Scientist: The binder covers a mostly helical surface of a DUF4893 domain-containing protein from an Alphaproteobacteria bacterium.

The target sequence is MRGLLLLFLLFLTPFDAAARPANHDVEDLGAVAGAVLACGAYKPLYQFEEILSRYFANTSANDVEEETLMRRYASSKASTFRVMRRRGDNCGSTVSEFSRSKFFSFELYSDGSLRDPNGKFFYPRGRNGLAKDARKIYPAPRGR

The starting minibinder, 76 residues long, is MKEKLKELKEKYKEAFRRGDPNAFRDFLKDLRLILKKIDYKFVEKRFRLIKFSQFPEEKDVYIDEFFERIEEEVEE

Predicted complex (target, then binder):
């Protein structure tokens, strides 16, 4: 998996497979988030959503596409949560699977930039590079 | 600085919970008086997580995380 992302860094193509989530991938992410919410794992969910919302922003062509992705995610999340909210079944495995999401391996920078596990950057729209004084937000600095 | 951020949290947390339409705008005005060097566009993006949270259990934690992250960014 990580070697495939490095290959994508060698080719600057408009159809990079790692650049955009597919439509059903967005709903799948929402469903997992809704299940995690039903299990009460609020702090990891906040971190995940901070990273994911930046990913949607940085991979969308405009504000409308970004908002559409966020709305689809949120709708799927709410729908799944409403179904699962009174359960508790399989929360160990649900949270464990969630914690293995690739988005927890992303670096998030203070300028809104993301870096995936293979070193590929996703900058905010209109940017070509990391801001000079940008600092890493995730992973959090030691001592927090 | 941390005390001033706690005061802002107490001032705005209920308005954020209710979703008052001007709460974030008014919060930003107060925040700019305290913090000149923070990236306010980044703060706005984080605030959207509170707006998109639809459930009270999640929203309360997200409000806490929102303020904790601002506090961490003004500390080393």
């Amino acid at each position: 998996m990580r070697g495939l992302l490095l290959l994508f860094l060698l080719f600057l193509t408009p159809f990079d497979a790692a650049a955009r989530p597919a439509n059903h991938d967005v709903e799948d992410l929402g469903a997992v988030a809704g299940a995690v919410l039903a299990c009460g794992a609020y702090k990891p969910l906040y971190q995940f959503e901070e990273i994911l919302s930046r990913y949607f922003a940085n991979t969308s062509a405009n504000d409308v596409e970004e908002e559409t992705l966020m709305r689809r995610y949120a709708s799927s999340k709410a729908s799944t949560f409403r179904v699962m909210r009174r359960r508790g079944d399989n929360c160990g495995s649900t949270v464990s699977e969630f914690s293995r999401s690739k988005f927890f391996s992303f670096e998030l920078y203070s300028d809104g930039s993301l870096r995936d596990p293979n070193g590929k950057f996703f900058y905010p729209r209109g940017r070509n590079g990391l801001a000079k004084d940008a600092r890493k937000i995730y992973p959090a600095p030691r001592g927090r | 600085m941390k005390e001033k951020l706690k005061e802002l949290k107490e001032k705005y947390k209920e308005a954020f919970r209710r979703g008052d339409p001007n709460a974030f705008r008014d919060f930003l005005k107060d925040l700019r008086l305290i913090l000149k060097k923070i990236d306010y566009k980044f703060v706005e993006k984080r605030f959207r997580l509170i707006k998109f949270s639809q459930f009270p259990e999640e929203k309360d934690v997200y409000i806490d995380e929102f303020f904790e992250r601002i506090e961490e960014e003004v500390e080393e």

Colleague: Its third and fourth helices, and the loop between them, lie against that surface. All structures and binding changes here are computed, with no measurement to confirm them. Each round alters the reference, the best binder so far.

Scientist: Does binding get worse or better with E65->G?

Colleague: Most likely neither, so the reference stays. The binder's E65 rests against target K43 and Y46, forming a salt bridge with K43. Glycine only grazes Y46, which suggests the bridge is dispensable, though a new one between binder E57 and target R85 may compensate.

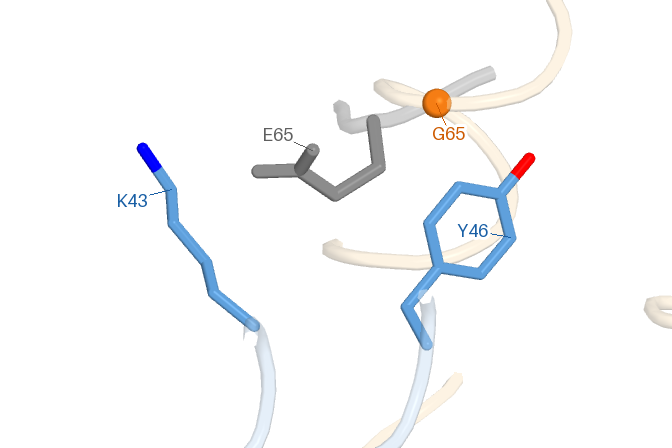
E65->G beside target K43 and Y46, with the old side chain in gray, the new in orange and target residues in blue. These views use one predicted model apiece and draw its polar contacts as dashes; the description keeps to bonds found in a majority of the models.

Scientist: Does the L33->K variant lose affinity?

Colleague: No, predicted affinity is preserved, and the reference stands. This position is in the binder's second helix, where neither side chain makes lasting contact with the target.

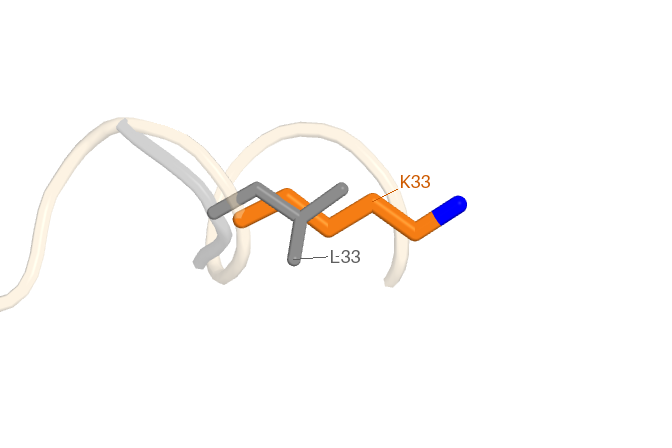
L33->K, with no target residue near enough to draw.

Scientist: What happens with E68->Q?

Colleague: Predicted binding stays put, as does the reference. The fourth-helix glutamate only brushes target K43, so there is probably little to lose when glutamine drops that contact.

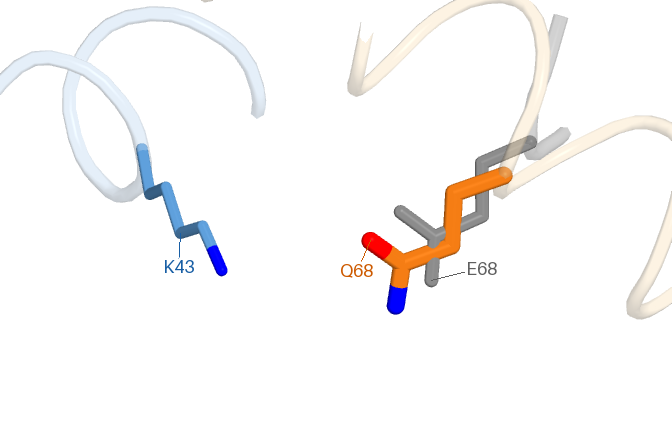
E68->Q near target K43.

Scientist: Is L49->Y/Q54->M/E72->L likely to be harmful?

Colleague: Yes, likely very harmful, and it is set aside. No reliable pose emerges. In the reference, third-helix L49 nestles against target Y46, E49 and E50, loop residue Q54 skims the surface, and E72 pairs with target R144. Tyrosine may crowd the leucine's site and L72 cannot form a salt bridge, but the three effects cannot be separated.

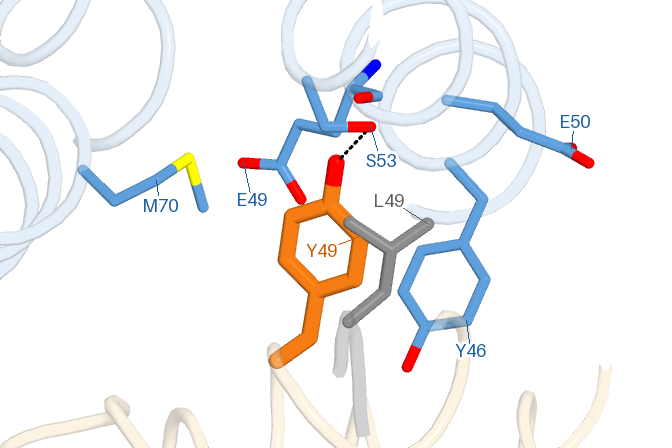
L49->Y among target Y46, E49, E50, S53 and M70.

Scientist: Worse or better with E65->F?

Colleague: Better, most likely, and it becomes the reference. Phenylalanine gives up the salt bridge but still lies against target K43 and Y46, and also reaches target Y42. Since glycine there costs nothing apparent, I infer that this patch rewards nonpolar coverage more than charge.

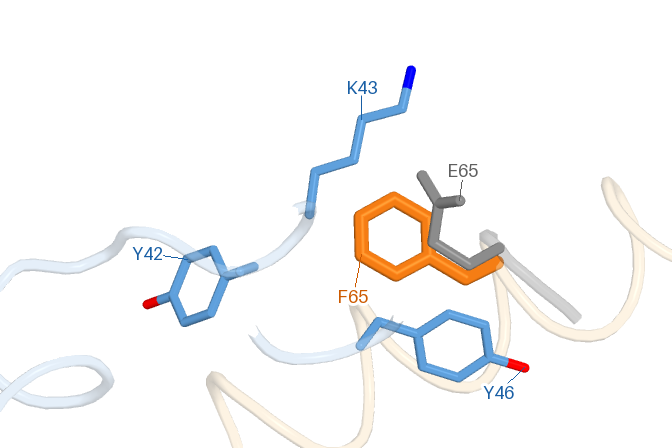
E65->F against target Y42, K43 and Y46.

Scientist: Does L49->E lose affinity?

Colleague: Yes, the predicted loss is large, so leucine stays. The variant has no dependable pose. Glutamate would replace a hydrophobic contact with a negative charge beside target E49 and E50, where burial and repulsion could both be costly.

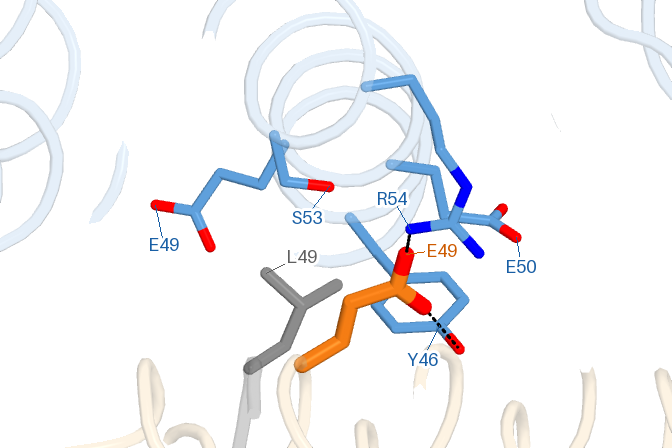
L49->E near target Y46, E49, E50, S53 and R54.

Scientist: What happens with F42->E/K45->R?

Colleague: Predicted binding increases, and both changes enter the reference. In the third helix, F42 leans on target R54, S110 and G112, whereas E42 forms a salt bridge with R54 and touches D111 and G112. Binder R45 keeps the lysine's bridge to target E66 and adds contact with R54. Better pairing around that arginine may explain the gain, though neither change is isolated.

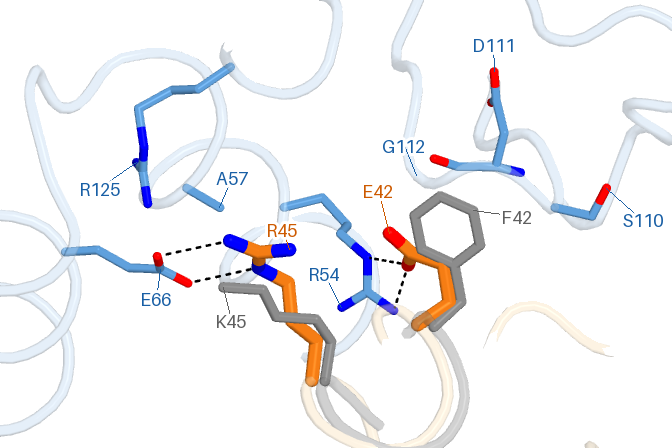
F42->E/K45->R near target R54, E66, S110, D111 and G112.

Scientist: Is E58->D likely to be harmful?

Colleague: Yes, likely harmful, so E58 remains. Both acids, early in the fourth helix, touch target L37 and pair with target K77, so the local contacts don't explain it. Farther off, the binder loses its hold on target G112 and a hydrogen bond to R135, perhaps because the shorter side chain shifts its seating.

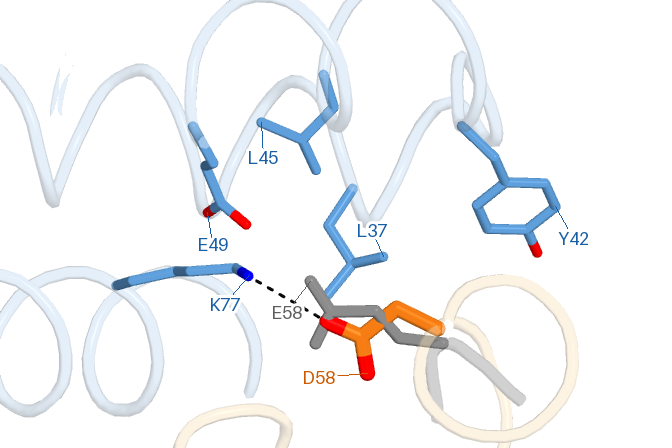
E58->D near target L37, E49 and K77.

Scientist: Worse or better with V43->I/Q54->V/F55->T?

Colleague: Better, most likely, and all three carry forward. Binder position 43 makes no stable contact either way. In the loop, Q54 hydrogen-bonds to target R82, while V54 settles against target L37, K77, A78 and F81. T55 keeps only F81 of the phenylalanine's partners, A78, F81 and R82. Valine plausibly takes over this largely hydrophobic patch, but the credit belongs to the set.

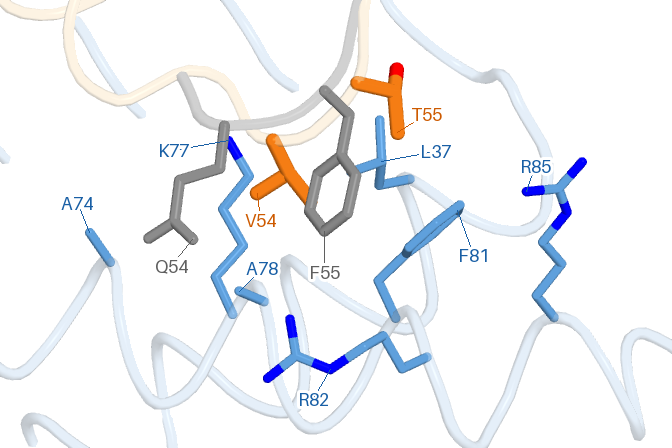
Q54->V/F55->T near target L37, K77, A78, F81 and R82.

Scientist: Does R48->V/E58->Q lose affinity?

Colleague: No, affinity is predicted to hold, leaving the reference unchanged. Third-helix R48 loses its salt bridges to target E66 and E67. Q58 loses the bridge to target K77 but still touches L37 and Y42. Removing a negative charge near target E49 may offset those losses.

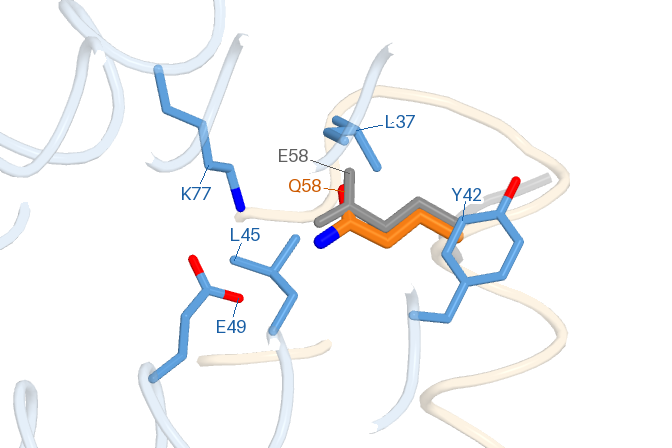
E58->Q near target L37, Y42, E49 and K77.

Scientist: What happens with E42->P/Y62->Q/F65->M?

Colleague: Predicted binding decreases sharply, and none is kept. Proline abandons the contacts with target R54, D111 and G112. In the fourth helix, Q62 still hydrogen-bonds to target E49 but no longer packs against it, and M65 retains only target Y46. Losing two rings and a salt bridge together probably thins the interface too much.

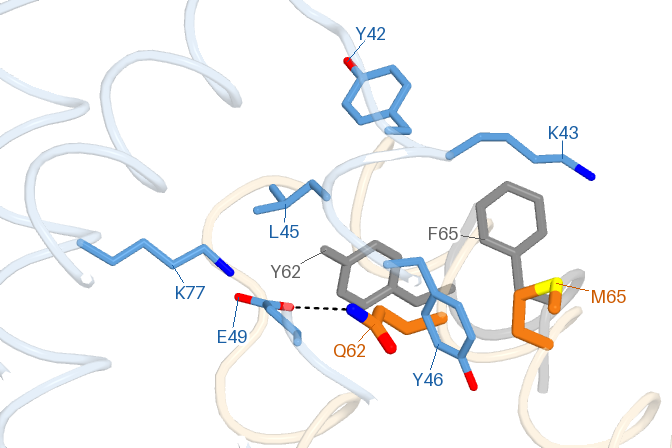
Y62->Q/F65->M near target Y42, K43, Y46 and E49.

Scientist: Is K29->R likely to be harmful?

Colleague: No, likely neutral, and the reference keeps lysine. The swap preserves the charge at a second-helix position with no persistent target contact.

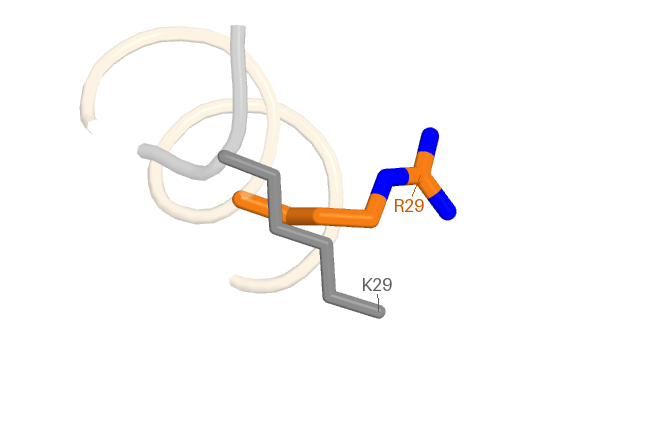
K29->R, with no target residue within drawing range.

Scientist: Worse or better with T55->M/E58->Y/E76->Q?

Colleague: Much worse, most likely, so we keep the reference. M55 touches target F81 as threonine does. Y58 also reaches F81 but gives up the bridge to target K77, and terminal Q76 gives up the one to target R135. Since Q58 is tolerated alongside R48->V, I suspect added bulk more than the lost K77 bridge, though no single cause is established.

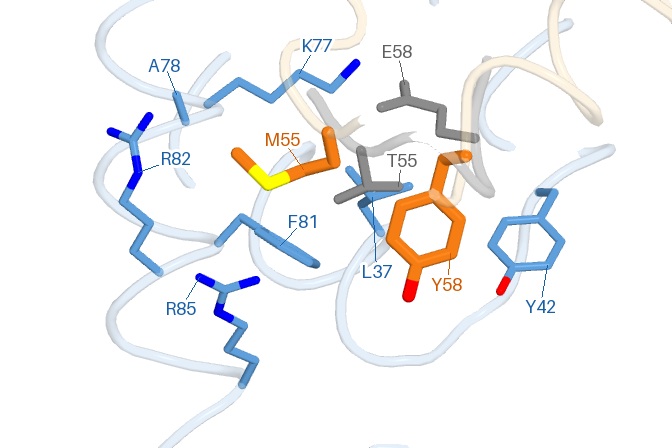
T55->M/E58->Y near target L37, Y42, K77 and F81.

Scientist: Does E76->S lose affinity?

Colleague: No, computed affinity is preserved, and the reference stays. Serine still touches target R135 without the salt bridge, suggesting that this terminal charge contributes little.

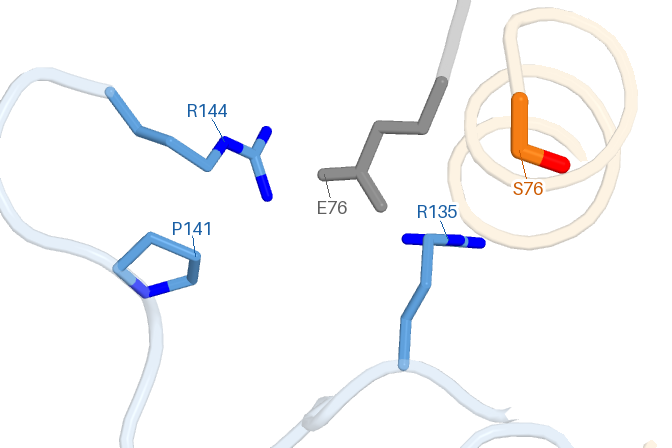
E76->S near target R135, P141 and R144.

Scientist: What happens with D39->N/F65->L/E76->S?

Colleague: Predicted binding stays put, so nothing carries forward. Either loop residue at binder position 39 only skims target D111, and S76 hydrogen-bonds to target R135. L65 loses target Y42 but keeps K43 and Y46, so a large aliphatic side chain may serve there too.

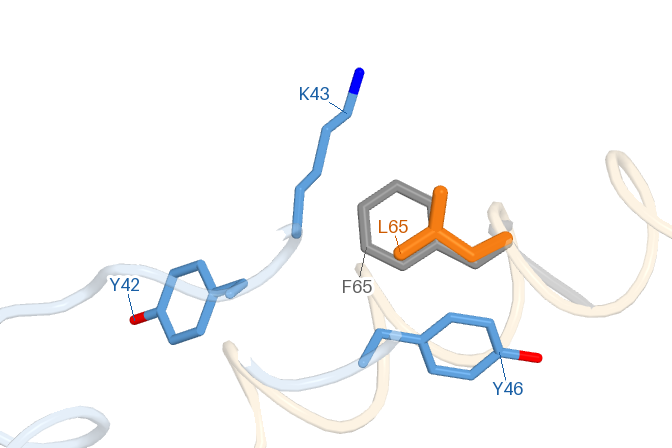
F65->L near target Y42, K43 and Y46.

Scientist: Is R46->E likely to be harmful?

Colleague: No, likely beneficial, and it joins the reference. This third-helix arginine sits near the like charge of target R54. Glutamate forms a salt bridge with R54 instead and hydrogen-bonds to target Y46. Turning repulsion into attraction apparently outweighs its closeness to the negative charge of target E50.

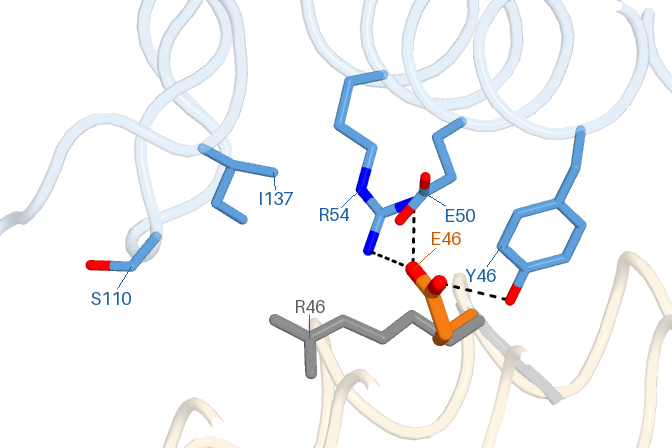
R46->E near target Y46, E50 and R54.

Scientist: Worse or better with E46->R/E58->Q/F65->E?

Colleague: Worse, most likely, so the reference holds. R46 loses the glutamate's links to target R54 and Y46, and Q58 loses the bridge to target K77. E65 regains its bridge to target K43 but leaves Y42. Two of these reverse earlier predicted gains, which plausibly accounts for the decline.

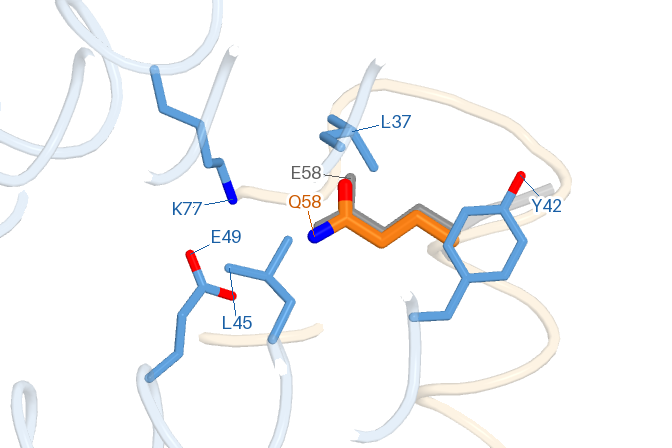
E58->Q beside target L37, Y42, E49 and K77.

Scientist: Does Y62->W/F66->Y lose affinity?

Colleague: Yes, a large loss is predicted, and neither is adopted. W62 stays against target Y46 but loses the tyrosine's packing and hydrogen bond with target E49. Binder F66 only brushes Y46, and Y66 has no lasting contact. Tryptophan's larger ring may fit poorly, although Y66 could also disturb the binder's own packing.

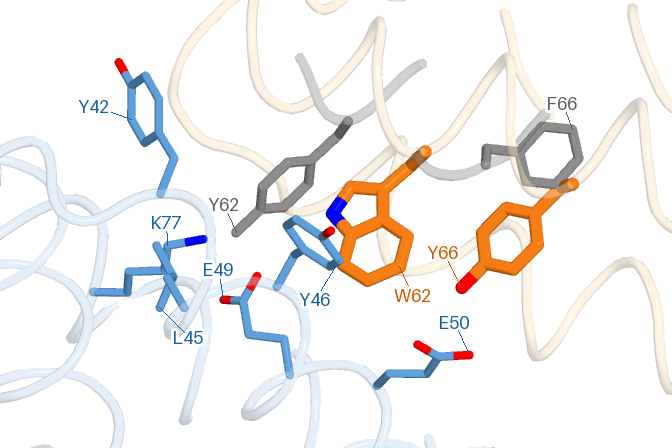
Y62->W/F66->Y near target L45, Y46, E49 and E50.

Scientist: What happens with F52->E/Y62->E/F65->Y?

Colleague: Predicted binding drops steeply, so the reference is retained. The pose is too uncertain to read new contacts. In the reference, third-helix F52 covers target M70, R71 and A74, Y62 engages target Y46 and E49, and F65 lies nearby. Replacing two contacting rings with acids, one beside E49, is the probable cause, and Y65 cannot be judged separately.

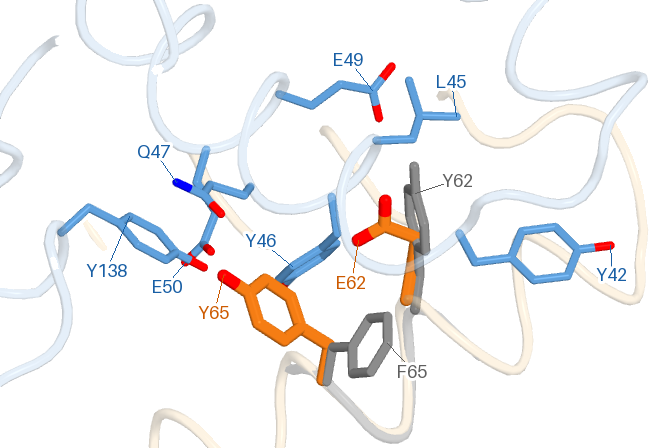
Y62->E/F65->Y laid onto the earlier design's pose, near target Y42, Y46, E49 and E50.

Scientist: Which design comes out best overall?

Colleague: The one carrying F42->E/V43->I/K45->R/R46->E/Q54->V/F55->T/E65->F. It is predicted to bind far better than the start, with a confidently modelled interface.

Its sequence is MKEKLKELKEKYKEAFRRGDPNAFRDFLKDLRLILKKIDYKEIEREFRLIKFSVTPEEKDVYIDFFFERIEEEVEE

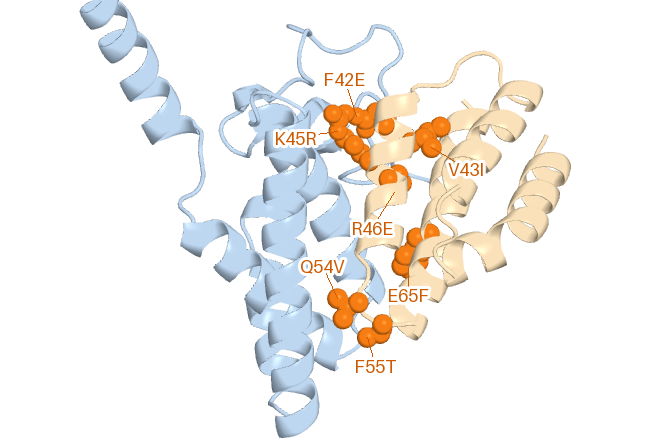
The final complex, with the target in pale blue, the binder in pale orange and side chains that differ from the start as orange spheres.

Scientist: So what does this target want from a binder?

Colleague: The predictions favor a nonpolar center with matched charges around it. Binder L49 and Y62 cover target Y46 and E49, with tyrosine supplying a hydrogen bond. Position 65 suits phenylalanine, or perhaps leucine, over target K43 and Y46. F52 covers target M70, and the compact V54 sits against target L37, A78 and F81. Around these, the favored design has acids at binder 42 and 46 for target R54, arginine at 45 for target E66, and glutamate at 58 near target K77.

The predictions argue against an acid at binder 49, aspartate at 58 and arginine at 46 beside target R54. More tentatively, since these come only in combinations, they disfavor replacing F52 or Y62, proline at 42, and tyrosine at 49 or 58. Binder positions 29, 33, 68 and 76 appear tolerant of the changes tried singly.